The target was Gp11.

Target sequence: MTEADLYPHLAHLAGGQVYPYVAPLLDGRPSVALPWVVFSLISSVSADVMGGQAESSVSVQIDVYAGTVTQARQIRQDAREAIMLLAPGSVSEMQDYIPENRCYRATLEFQVTV

Starting binder sequence: NEHIEHIKQFIVFLRRLIFDLRKALKKTTDKDARKIIREIIKILEKILSRAAEILSKERGEEFLKENN

Modelled complex:
Amino acid sequence: MTEADLYPHLAHLAGGQVYPYVAPLLDGRPSVALPWVVFSLISSVSADVMGGQAESSVSVQIDVYAGTVTQARQIRQDAREAIMLLAPGSVSEMQDYIPENRCYRATLEFQVTV
Amino acid sequence: NEHIEHIKQFIVFLRRLIFDLRKALKKTTDKDARKIIREIIKILEKILSRAAEILSKERGEEFLKENN
């Protein structure tokens, strides 16, 4: 699984502001207005308790940044629904507030067997 | 190209570590432990921001080389 395999499923989120690994920057700061989405492909760790699946699974982390926790959670829910066709496993969700950026972050992590 | 992949791998490592510490923080009730975890997360977020700047710059330089 590559970024190009995942992106089409997410491309509609946050008004199309969906980026691999990092948001666009201008002078070291995000150049896009909230909300936006960042996704990262995390290689499966072979030391995971699911050893046999590590050979064929990819962990994905999706971070939603938004001006309210409600908006962040909604976009994360939209992301979760959008990736259902990938048959995701080990789904995990978490949210927090980032004071330095004055924004909320809603995170979705899951695994895809390939 | 090889250094871009290493920077990307480092960003992935940082995002995973921050996520795990965010989970640990939610489960931790000891005030001193919580303070230390918050300080570590703050440092890691700064390092992540620096790595993101490097990746953004490297992608821009590679694009310019390909179009020249």

All structures and binding outcomes here were computational predictions, and none was checked by experiment.

## Design 1: p.Arg15Tyr

Arg15, in the binder's first helix, hydrogen-bonded to the backbone of target Tyr21 and formed a salt bridge with target Asp63. The variant's predicted affinity was lower than that of the template, the best design so far and here the starting sequence. No reliable bound structure emerged. Tyrosine probably lacked the charge and flexible reach to serve both partners.

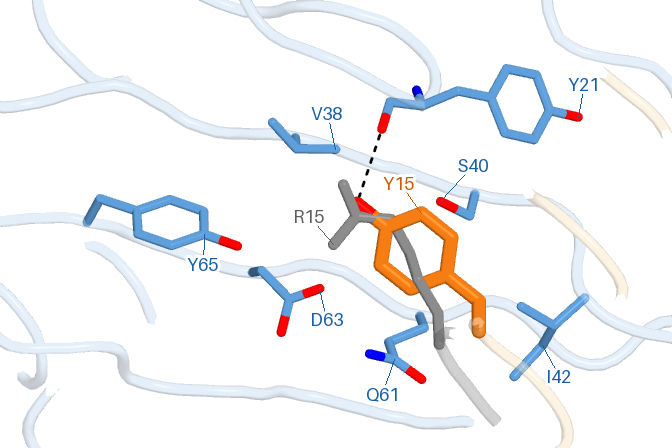
Binder mutation p.Arg15Tyr near target Tyr21 and Asp63, with the old side chain gray, the new one orange and target residues blue. These views use one predicted model apiece and draw its polar contacts as dashes; the discussion ignores those that don't recur across predictions.

## Design 2: p.Arg15Ala/p.Ser56Tyr

Arg15 was again replaced, along with Ser56, which grazed target Leu25 from the second helix. The binder was predicted to underperform the template. It could not be placed on the target with confidence. Losing arginine's polar bonds was a plausible cause, but the mutations were not separated.

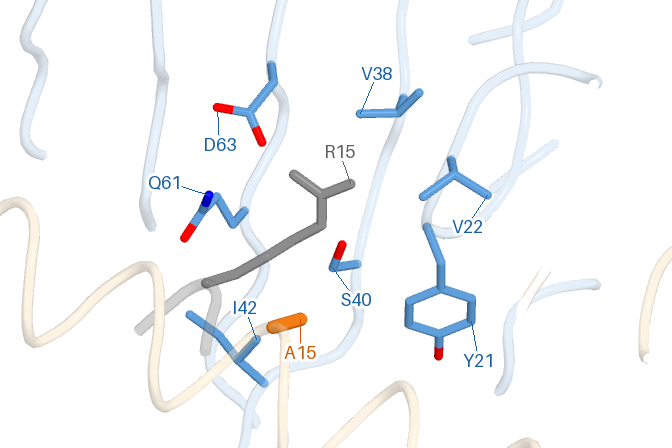
The p.Arg15Ala site with target Tyr21, Val38, Ser40 and Asp63.

## Design 3: p.Arg16Lys/p.Ser56Tyr

Binder Arg16, in the first helix, lay at the edge of target Ile42 and Glu109, while Ser56 brushed target Leu25. With these mutations, the binder ended up binding better in the prediction and became the template. Lys16 only skimmed target Ile42 and Gln61, whereas Tyr56 rested against the target's Pro24 and Leu25. Covering that nonpolar loop with a ring may have helped, though neither mutation was tested alone. The result also pointed to Ala15 as the problem in design 2.

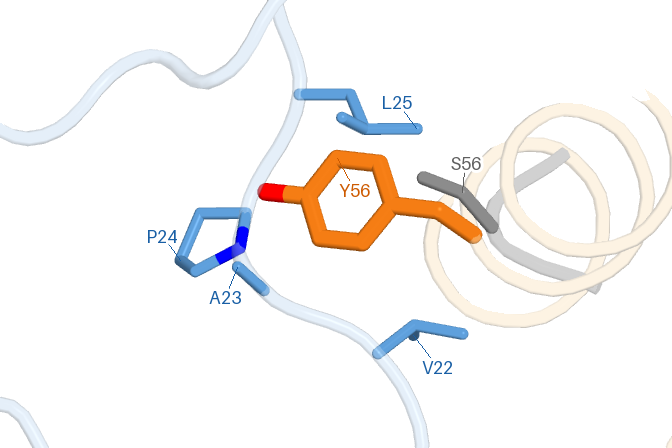
The p.Ser56Tyr site beside target Val22, Ala23, Pro24 and Leu25.

## Design 4: p.Phe19Tyr/p.Arg22Tyr

Both binder residues faced the target's strands from the first helix. Phe19 lay against Gln61, Met94, Thr107 and Glu109. Arg22 contacted Met94, salt-bridged to Asp96, hydrogen-bonded to Thr107 and sat close to the like-charged Arg105. Relative to the template, the pair made a far poorer predicted binder. The bound arrangement became uncertain. Losing the Asp96 salt bridge may have mattered, but either mutation could have contributed.

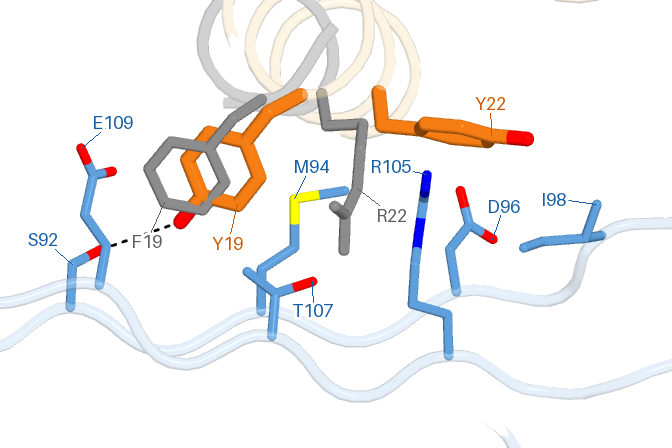
Mutations p.Phe19Tyr/p.Arg22Tyr with target Met94, Asp96, Arg105, Thr107 and Glu109.

## Design 5: p.Lys8Gln

Lys8, early in the binder's first helix, formed a salt bridge with target Glu3 and leaned on target Tyr21. The variant's affinity was estimated to be higher than the template's, and it was carried forward. Gln8 kept the Tyr21 contact but not the salt bridge, and binder Arg15 lost its bridge to Asp63. These contacts did not explain the gain.

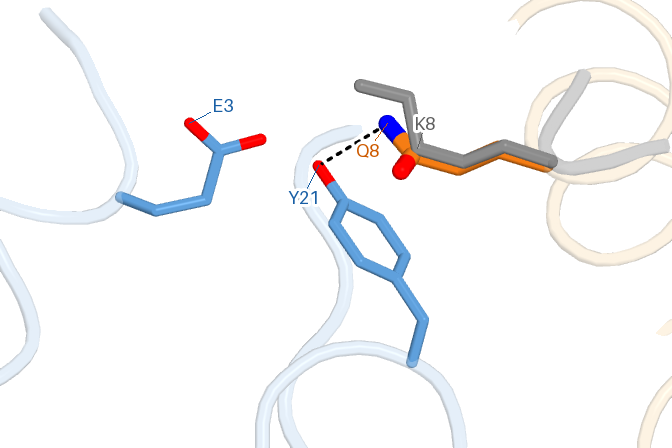
The p.Lys8Gln site with target Glu3 and Tyr21.

## Design 6: p.Ala52Trp

Ala52, in the binder's second helix, sat against target Val22. The mutant was predicted to underperform the template by a wide margin. No dependable binding mode was found. The broad, rigid indole was probably too bulky to fit beside this target loop.

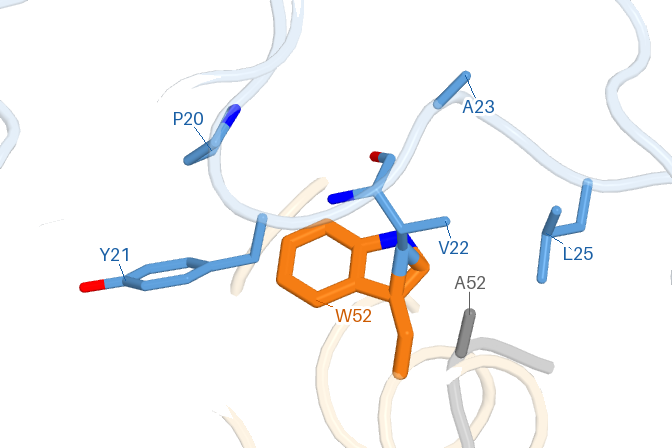
The p.Ala52Trp site with target Tyr21, Val22, Ala23 and Leu25.

## Design 7: p.Ile11Val

Ile11, in the binder's first helix, made glancing contact with target Tyr21 and Val22. With valine, the binder was expected to bind about as well as before, and the template stayed. Val11 just reached Tyr21, so the missing methyl group had apparently contributed little.

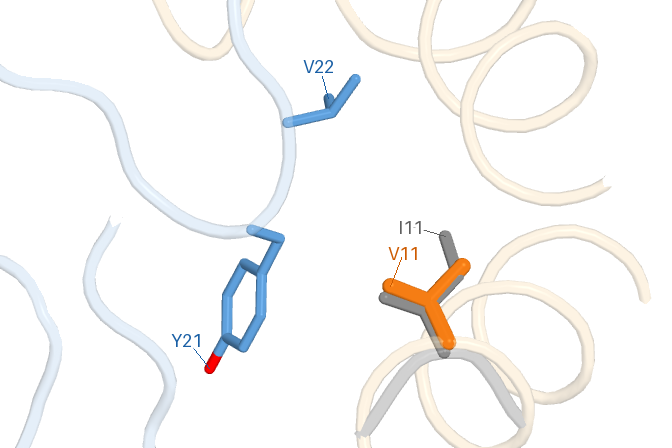
The p.Ile11Val site with target Tyr21 and Val22.

## Design 8: p.Phe19Tyr

Binder Phe19, lying across target Gln61, Met94, Thr107 and Glu109, was now mutated alone. Relative to the template, this made an equivalent predicted binder, which was not adopted. Tyr19 kept those contacts and added a hydrogen bond to target Ser92, which perhaps only repaid the cost of taking its hydroxyl out of water. This implicated p.Arg22Tyr in design 4, although that mutation was never isolated.

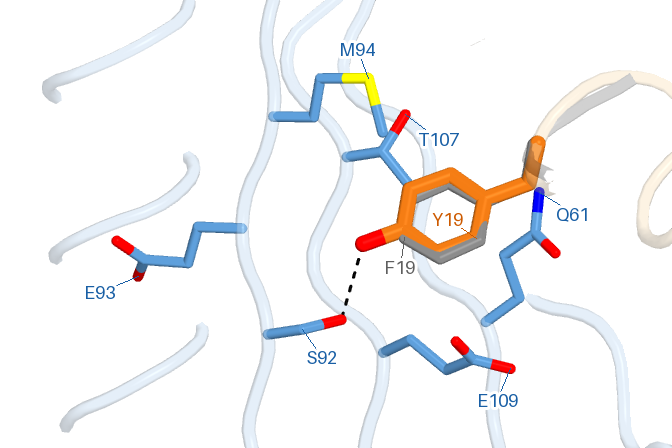
The p.Phe19Tyr site with target Gln61, Ser92, Met94, Thr107 and Glu109.

## Design 9: p.Arg15Met

In the current template, binder Arg15 hydrogen-bonded to target Tyr65 and the Tyr21 backbone, and had a backbone hydrogen bond with target Gln61. The variant's affinity was estimated to be far lower than the template's. Its placement on the target was unreliable. Methionine is long and flexible but cannot donate side-chain hydrogen bonds, suggesting that arginine's polar tip mattered even without the Asp63 salt bridge.

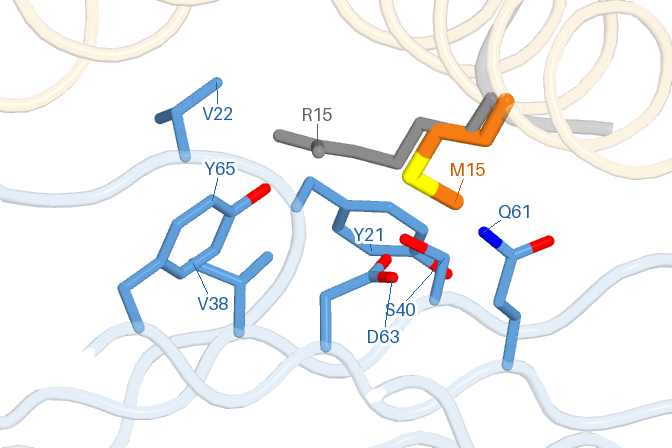
Mutation p.Arg15Met, laid onto the earlier design's pose, with target Tyr21, Gln61, Asp63 and Tyr65.

## Design 10: p.Val12Ala

Val12, in the binder's first helix, touched target Tyr21 and Ile42. The mutant outperformed the template in the prediction and replaced it. Ala12 kept both contacts. Elsewhere, binder Gln9 gained a hydrogen bond to the backbone of target Leu41, Ile11 settled against target Tyr21, and Arg15 met target Val38. The smaller, helix-favoring side chain may have let the helix sit closer.

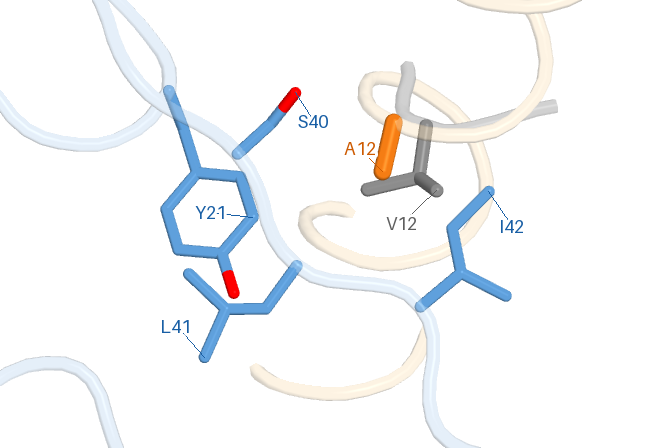
The p.Val12Ala site with target Tyr21, Ser40, Leu41 and Ile42.

## Design 11: p.Arg50Ala

Arg50, in the binder's second helix, had no consistent contact with the target. After mutation, modelled binding was about as good as before, and the template was retained. Ala50 made no lasting contact either, which likely explained the tolerance. Binder Lys16 gained contact with target Glu109 but lost its backbone hydrogen bond with Gln61, while binder Phe19 and Glu53 drew away from target Glu93 and Leu25, respectively.

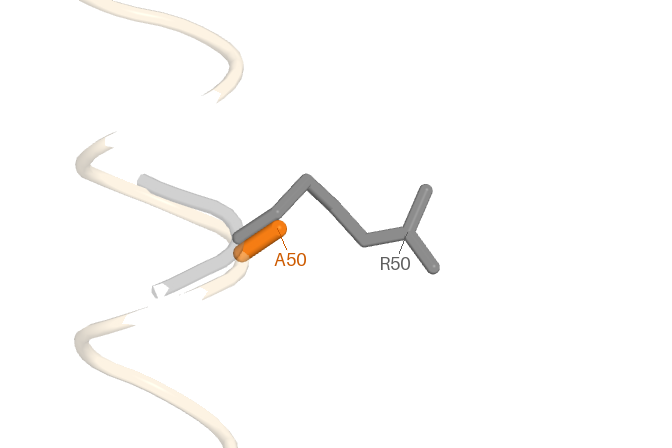
The p.Arg50Ala site, with no target residue close enough to be drawn.

## Design 12: p.Lys16Leu

Binder Lys16 now lay against target Ile42, with a backbone hydrogen bond to Gln61 and a salt bridge to Glu109. Relative to the template, leucine gave an equivalent predicted binder and was not kept. Leu16 preserved the Ile42 contact and the backbone bond, and rested against Glu109. Nonpolar contact seemed able to stand in for the charge pair.

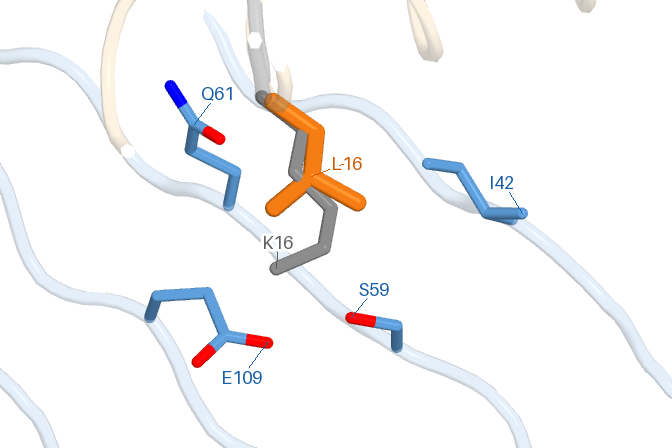
The p.Lys16Leu site with target Ile42, Ser59, Gln61 and Glu109.

## Design 13: p.Arg15Trp

Binder Arg15 retained its hydrogen bonds with target Tyr21, Gln61 and Tyr65, and also touched Val38. The variant's computed affinity fell far below the template's. It yielded no trustworthy complex. As with tyrosine, a rigid ring probably could not reproduce arginine's spread of hydrogen bonds.

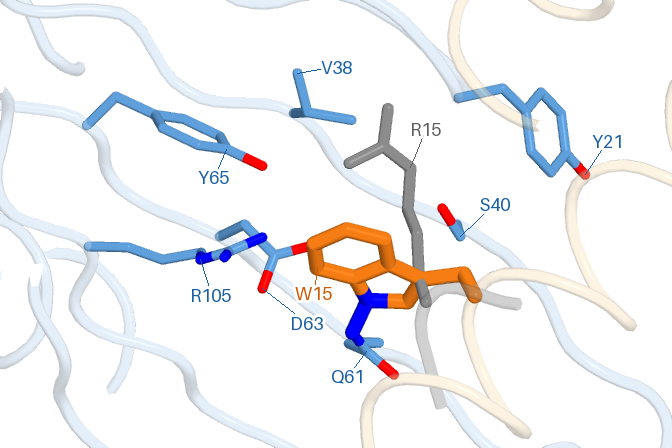
The p.Arg15Trp site with target Tyr21, Val38, Gln61, Asp63 and Tyr65.

## Design 14: p.Ala52Gln

Binder Ala52 still contacted target Val22. The mutant was predicted to outperform the template and took its place. Gln52 kept that contact and hydrogen-bonded to the backbone of target Tyr21. Binder Arg15 gave up its own bond to that backbone, instead touching target Ser40 and hydrogen-bonding to it and to the Val38 backbone. Binder Gln9 lost its bond to Leu41, and Ala12 its contact with Tyr21. Slender, flexible glutamine apparently fitted where tryptophan had not, and may have freed Arg15 to engage the strands.

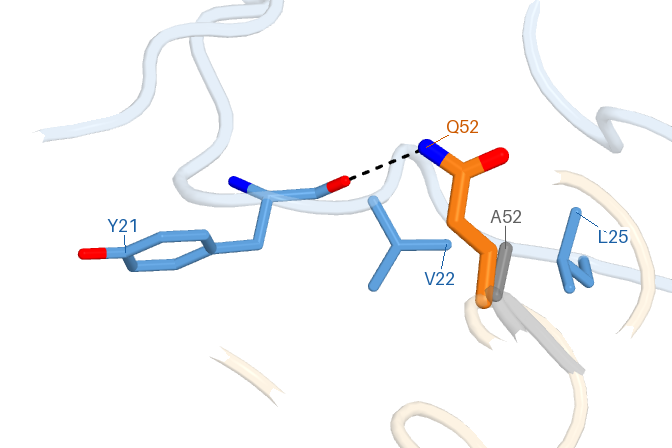
The p.Ala52Gln site with target Tyr21, Val22 and Leu25.

## Design 15: p.Tyr56Trp

Binder Tyr56 covered target Val22, Pro24 and Leu25. With tryptophan, the binder was expected to bind about as well as before, so tyrosine stayed. Trp56 kept Pro24 and Leu25 but traded the Val22 contact for a hydrogen bond to the Leu25 backbone. Either ring seemed to suit this loop.

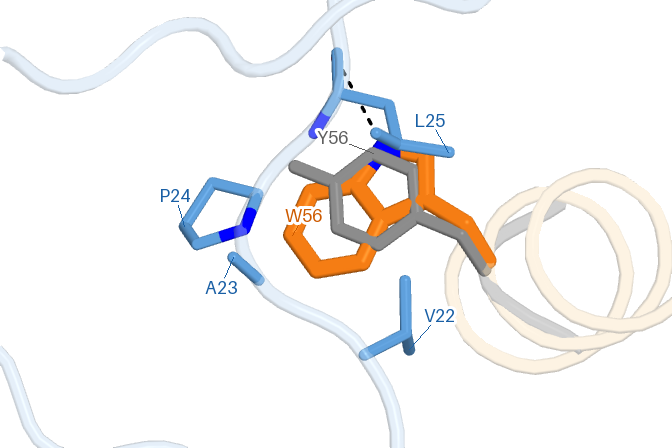
The p.Tyr56Trp site with target Val22, Ala23, Pro24 and Leu25.

## Design 16: p.Arg15Ala

Binder Arg15 now lay against target Val38 and Ser40, hydrogen-bonded to Ser40 and the backbones of Val38 and Gln61, and again salt-bridged to Asp63. Relative to the template, alanine made a poorer predicted binder and was not adopted. Ala15 retained only a backbone hydrogen bond with Gln61, and binder Lys16 lost its equivalent bond. Removing arginine's polar network was the likely cause.

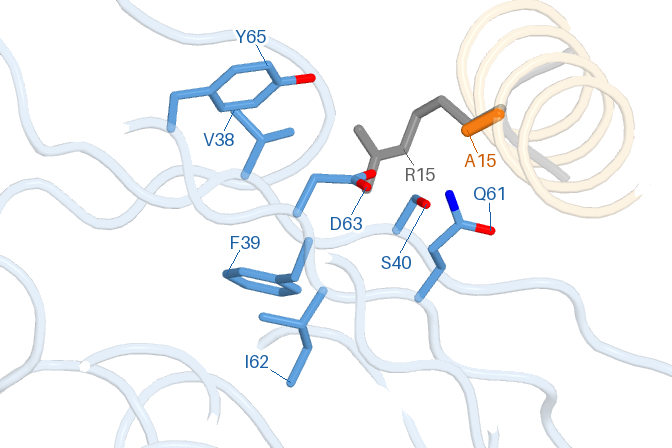
The p.Arg15Ala site with target Val38, Ser40, Gln61 and Asp63.

## Final design

The best design overall was design 14, carrying p.Lys8Gln/p.Val12Ala/p.Arg16Lys/p.Ala52Gln/p.Ser56Tyr. It was predicted to bind far better than the starting binder, with a confidently modelled interface.

Final binder sequence: NEHIEHIQQFIAFLRKLIFDLRKALKKTTDKDARKIIREIIKILEKILSRAQEILYKERGEEFLKENN

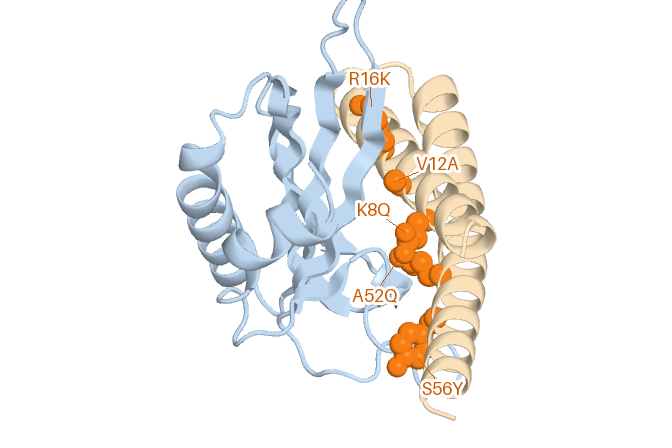
The whole final complex, with the target pale blue, the binder pale orange and side chains that differ from the start as orange spheres.

## What the predictions favored

Against the target's strands, the predictions favored arginine at binder position 15, bonding with Val38, Ser40, Gln61 and Asp63. Position 19 accepted phenylalanine or tyrosine over target Met94, Thr107 and Glu109. Arginine at 22, paired with target Asp96, appeared worth keeping on indirect evidence. Small alanine was preferred to valine at 12, beside target Ile42, while 16 accepted lysine or leucine.

Along the target's loop from Tyr21 to Leu25, they favored glutamine over lysine at binder position 8, glutamine at 52 to reach the backbone, and probably an aromatic ring at 56. Positions 11 and 50 tolerated smaller side chains. The changes to avoid were a bulky tryptophan at 52, probably tyrosine at 22, and replacing Arg15, where every substitution tried weakened predicted binding.